Minibinder variants against the Vibrio phosphotransferase system IIA component

The target was the phosphotransferase system IIA component from Vibrio, or possibly one domain of it.

Target sequence: MVIQFKSGKIILTPHEVVVRLGDTNFATLQADADMITLMTNGANIMIANGSGSKWSIKLDDETQLQTIAQTLGCDVL

Starting binder: QWFNDFNFIFIDEDGDDPLAFLRKVAMIVIEELRREWRRRGEPSREEQERELRRVREAYAEAARRIRARQQ

The predicted pose of the binder on its target:
């Protein structure tokens, strides 16, 4: 599944998230699905607490966040 | 929703401590919230305090869940 958002695109499988940043894909972020936490608390934040790299990005809206939650089956706070 | 036009990307390549990472993310969110208030108009003091408390509590809960998952 591919989600387009202001900072690039999010590529989802049941097992992992890949974020391609910018139109030129100037950076790629990756995390296993079990390392993802989503937060709706007014900000719509995806948090990846991976063992190698930890990262966080803001999503555009709650619809994108809920789509990710359903695809990954991860926690939403 | 207070973050309509705000985007951030934060990467912590040196972080072995998930709590330190989450505190850094929380600080970024709080700073962006304050910046958005300045752009769009500040809510009442009571509403500001409530929203800041909500952010801190959400990140504390995220920290608790990450610790429980790592056990």
């Amino acid at each position: 599944m591919v989600i387009q958002f202001k900072s690039g695109k999010i590529i989802l499988t049941p097992h992992e998230v890949v974020v391609r940043l910018g139109d030129t894909n100037f950076a790629t972020l990756q995390a296993d699905a079990d390392m993802i936490t989503l937060m709706t608390n007014g900000a719509n934040i995806m948090i990846a607490n991976g063992s190698g790299s930890k990262w966080s990005i803001k999503l555009d809206d709650e619809t994108q966040l809920q789509t990710i939650a359903q695809t990954l089956g991860c926690d939403v706070l | 929703q207070w973050f309509n036009d705000f985007n951030f990307i934060f990467i912590d390549e040196d972080g072995d401590d998930p709590l330190a990472f989450l505190r850094k993310v929380a600080m970024i969110v709080i700073e962006e919230l304050r910046r958005e208030w300045r752009r769009r108009g500040e809510p009442s003091r009571e509403e500001q305090e409530r929203e800041l408390r909500r952010v801190r509590e959400a990140y504390a809960e995220a920290a608790r869940r990450i610790r429980a998952r790592q056990q």

Every structure and binding effect described here was computed rather than measured.

Trial 1 made G15E and R65F, and the complex was predicted to be tighter than the starting one, so this variant became the incumbent. Binder E15 kept glycine's backbone hydrogen bond to target K54. On helix 2, F65 rested against target D75, giving up arginine's salt bridge to it and contact with target L77. Binder P18 and F21 also picked up target N49. Neither swap could be credited alone.

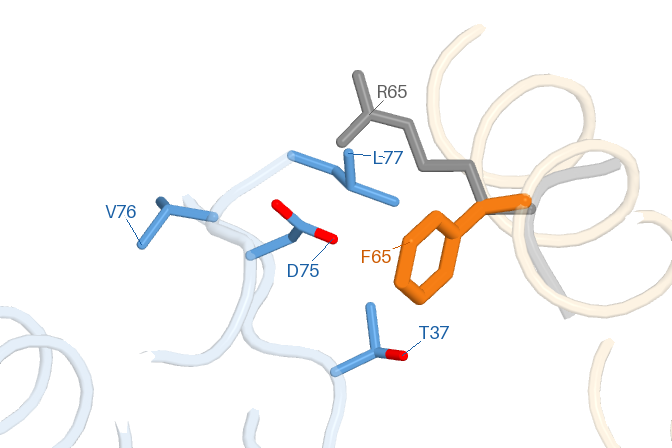
R65F with target T37, D75, V76 and L77, showing the old side chain in gray, the new one in orange and target residues in blue. Here and below, any dashes link polar atoms that lie close in one sampled model; a bond that most other predictions lack is treated as absent in the text.

Once R54N and I66F were made in trial 2, the modelled interaction was about as strong as before, and the incumbent stayed. Both swaps lay on helix 2. Position 54 only grazed target N41 with either side chain. The larger F66 reached target T37 as well as N49, without evident benefit.

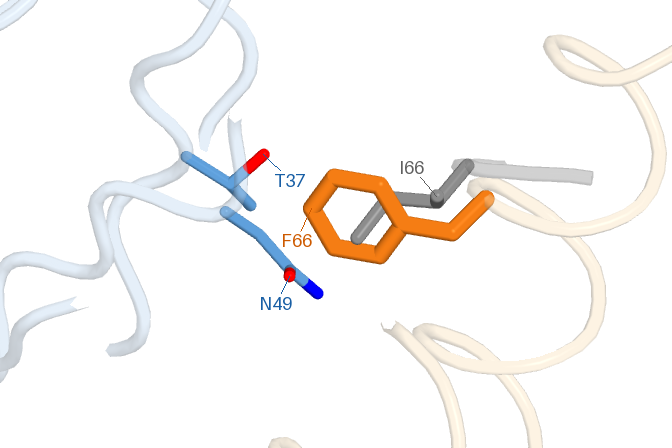
I66F with target T37 and N49.

Following A58M and A62I in trial 3, the binder was expected to hold the target less tightly, and the pair was dropped. On helix 2, M58 pressed against target M39, while I62 added target I47 and L77 to alanine's M39 contact. Binder P18 and F21 lost target N49, however, so the extra bulk may have shifted the neighbouring helix.

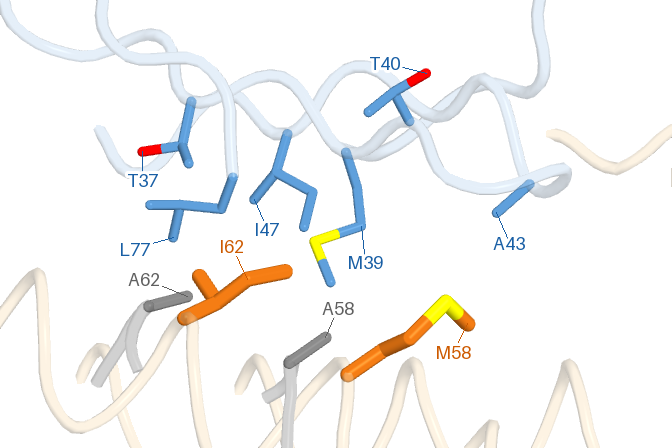
A58M and A62I with target T37, M39, T40, A43, I47 and L77.

Under E13M and E15V in trial 4, predicted binding was far worse, and neither was kept. In the incumbent's loop, E13 had brushed target S53 and E15 had made a backbone hydrogen bond to target K54. The variant could not be placed reliably on the target. Two hydrophobic residues may have suited this acidic loop poorly.

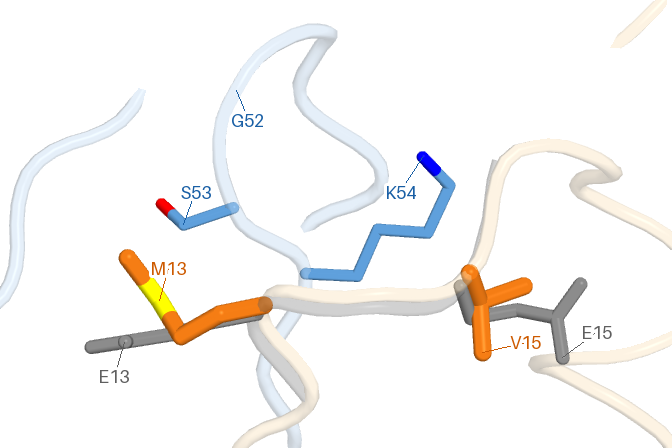
E13M and E15V with target G52, S53 and K54.

The F6D and Y59F variant of trial 5 was predicted to bind more strongly and became the incumbent. In the binder's opening loop, F6 had hardly reached target K58, whereas D6 formed a salt bridge with target K6. On helix 2, F59 sat more firmly against target M39 without tyrosine's hydroxyl. The charge pairing, the nonpolar fit or both could have helped.

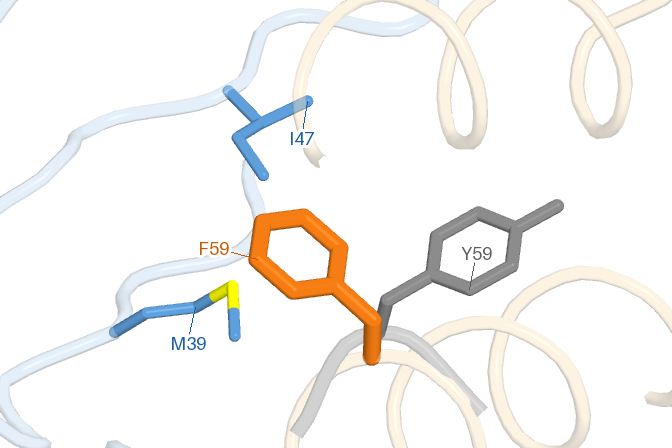
Y59F with target M39 and I47.

Variant F21A, in trial 6, had far lower computed affinity than the incumbent and was discarded. From helix 1, the F21 ring had lain against target I47, K54 and W55. With alanine there, no dependable binding arrangement emerged. As this swap came alone, it pointed to the ring as an anchor that a methyl group could not replace.

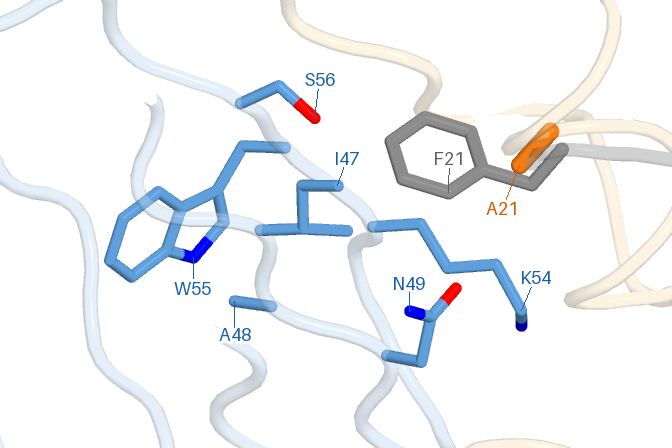
F21A with target I47, A48, N49, K54, W55 and S56.

Trial 7 made E15G and A58M, and the modelled complex was about as tight as the incumbent's, so neither was adopted. Binder position 15 lost its backbone hydrogen bond to target K54, but binder D16 gained one, possibly compensating. M58 leaned on target M39 where alanine had touched target N41.

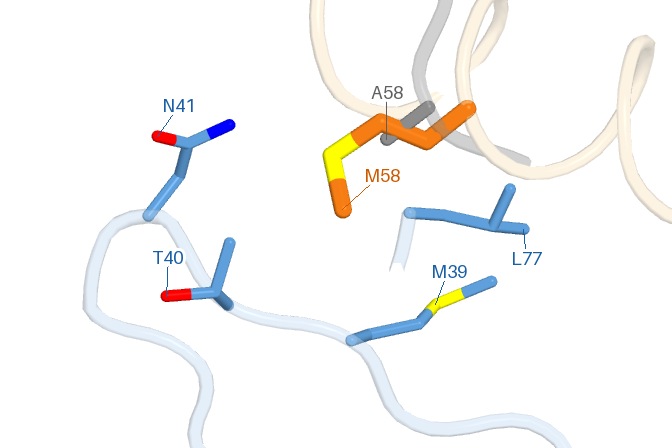
A58M with target M39, T40, N41 and L77.

Once F65R was made in trial 8, the predicted interaction was greatly strengthened, giving a new incumbent. The restored arginine replaced phenylalanine's packing against target D75 and L77 with a salt bridge to D75, and binder F21 regained target N49. A positive charge apparently suited the aspartate much better than a ring did, suggesting that trial 1 had advanced despite R65F.

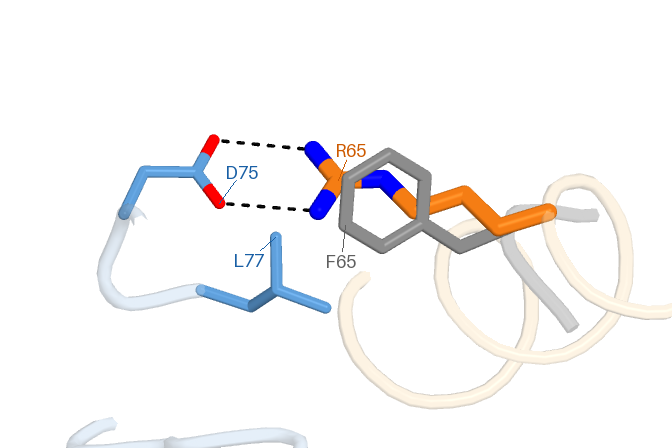
F65R with target D75 and L77.

Following R69A in trial 9, the binder was expected to bind about as tightly, and the incumbent stood. Near the end of helix 2, R69 had only skimmed target D34, and alanine made no lasting contact. This arginine seemed to contribute little.

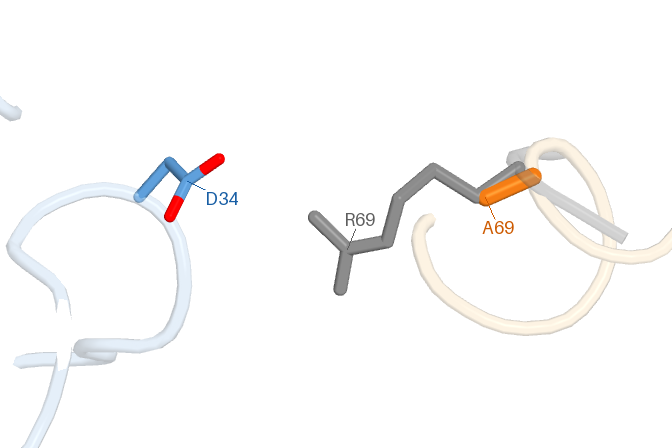
R69A with target D34.

Under E32D and A58Q in trial 10, computed binding was better, and both were carried forward. On helix 1, D32 formed a salt bridge with target K58, where the longer glutamate had found no stable partner. Binder Q58 kept alanine's contacts with target M39 and L77 and added hydrogen bonds to the backbone of target T40 and L77, a role well suited to an amide. Each swap added polar contacts, so their shares were unresolved.

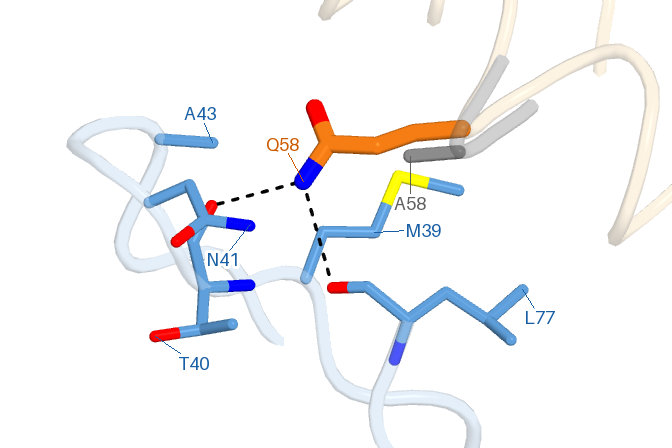
A58Q with target M39, T40, N41, A43 and L77.

The I9L and E13P variant of trial 11 was predicted to bind less strongly and was set aside. On the binder's strand, I9 had touched target S7, L21 and I57, but leucine retained only I57. P13 lost glutamate's faint contact with target S53. Isoleucine's branching may have fitted the strand better, or proline may have strained the following loop.

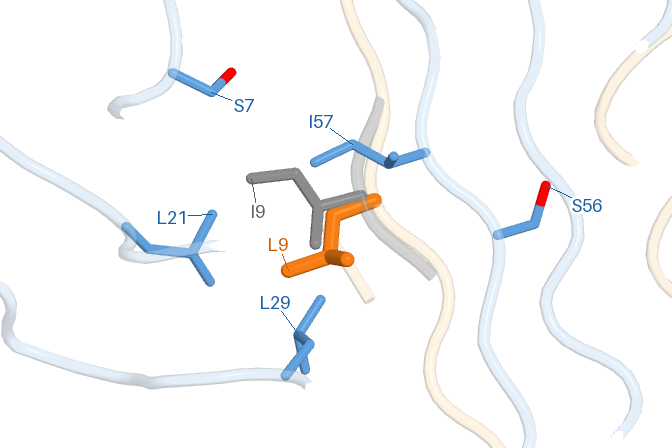
I9L with target S7, L21, L29, S56 and I57.

The variant with D12Q and E15Y, in trial 12, had far lower predicted affinity and was rejected. Both binder positions kept their backbone hydrogen bonds to target K54, and Y15 also lay against that lysine, so the contacts did not explain the drop. Removing two negative charges near a positive one was a possible cause.

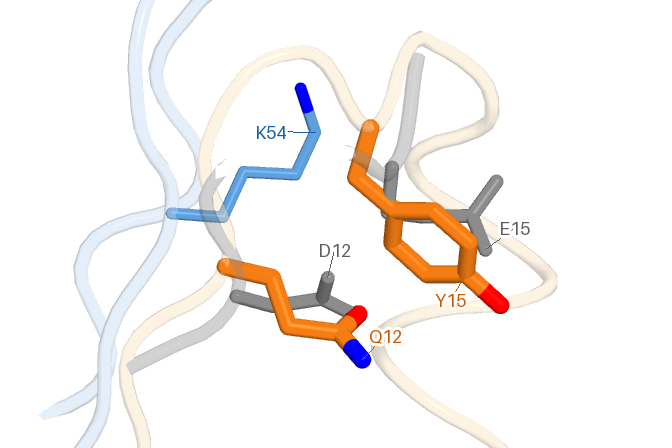
D12Q and E15Y with target K54.

Trial 13 made E13R and F59Q, and the modelled complex was looser, leaving the incumbent in place. Binder R13 grazed target S53 much as glutamate had. Q59 lost the ring's contacts with target M39 and I47, suggesting that a polar amide matched this hydrophobic patch poorly, although the charge reversal at 13 may also have mattered.

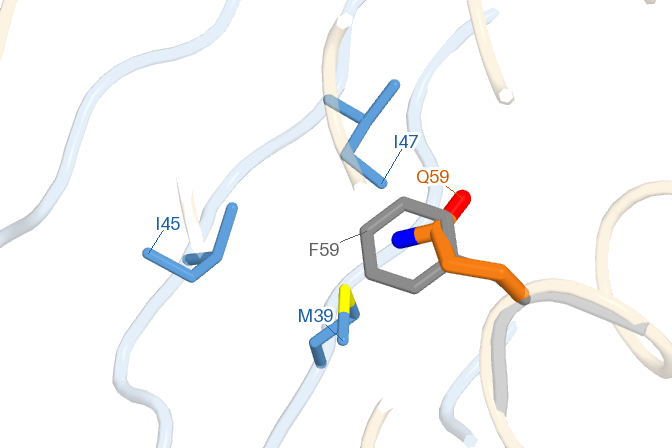
F59Q with target M39, I45 and I47.

Once D6E and E31R were made in trial 14, the computed interaction was roughly preserved, and the incumbent remained. Binder E6 lost the salt bridge to target K6, while position 31 on helix 1 had no regular partner either way. That bridge may have been dispensable, or offset by a new hydrogen bond from binder R54 to the backbone of target N41.

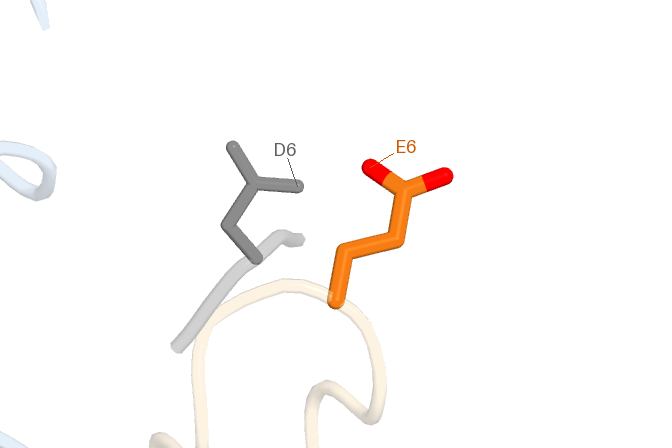
D6E, with the old binder laid onto the new pose and no target residue close enough to draw.

Following D5A and Q58R in trial 15, the binder was expected to bind less tightly, and both swaps were dropped. Loop position 5 had no persistent contact before or after. Binder R58 still touched target M39 and L77 and bonded to the backbone of T40, but its other hydrogen bond moved from target L77 to N41. Either that shift or the more positive charge could have been responsible.

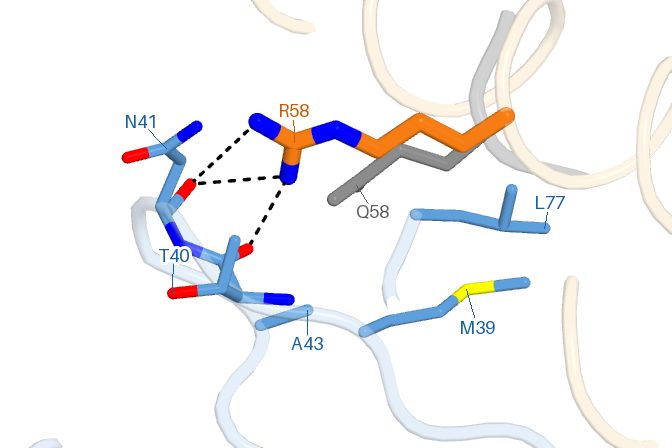
Q58R with target M39, T40, N41, A43 and L77.

Under D5M and I66Y in trial 16, predicted binding was worse, and the incumbent was retained. Binder M5, like aspartate, made no sustained contact, and Y66 lost isoleucine's light touch on target N49. These small changes, alongside contacts gained elsewhere, left the result unexplained.

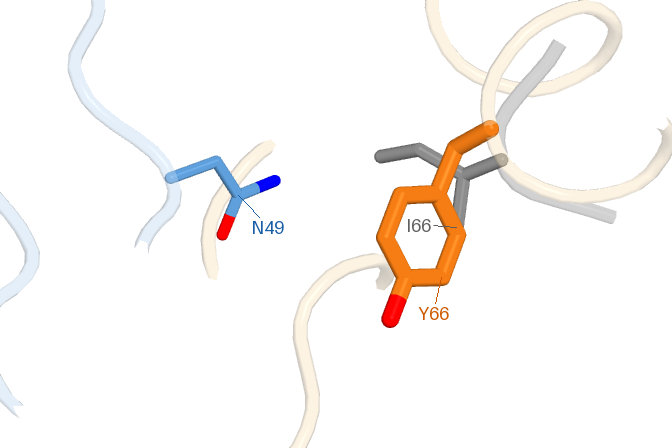
I66Y with target N49.

The best design overall came from trial 10 and was predicted to bind far better than the start, with a confidently modelled interface. It carried F6D, G15E, E32D, A58Q and Y59F, with the original R65 restored.

Final binder: QWFNDDNFIFIDEDEDDPLAFLRKVAMIVIEDLRREWRRRGEPSREEQERELRRVREQFAEAARRIRARQQ

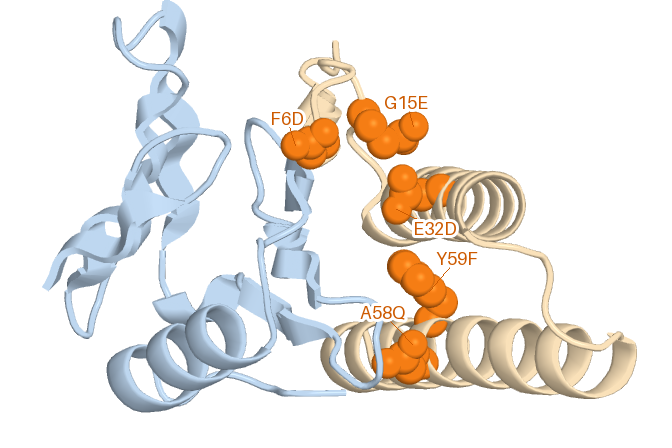
The whole final complex, with the target pale blue, the binder pale orange and side chains that differ from the start as orange spheres.

The predictions favored a binder whose F8, F10 and D12 paired backbone to backbone with target K58, S56 and K54, supported by hydrophobic side chains at binder positions 8, 9, 11, 22 and 25. The clearest preferences, each isolated by a single swap, were a large ring at 21 against target K54 and W55, and arginine at 65 facing target D75. Paired swaps more tentatively supported phenylalanine at 59 over target M39 and I47, glutamine at 58 bonding to the target backbone, and aspartate at 32 beside target K58. Binder R69 and the salt bridge from D6 appeared less important.

The predictions disfavored alanine at binder position 21 and phenylalanine at 65. Less certainly, they argued against enlarging 58 and 62 together, leucine at 9, and removing the acids at 5, 12 and 13. Both variants that lost two acids from binder residues 12 to 15 fared far worse, which suggested keeping that stretch negatively charged near target K54.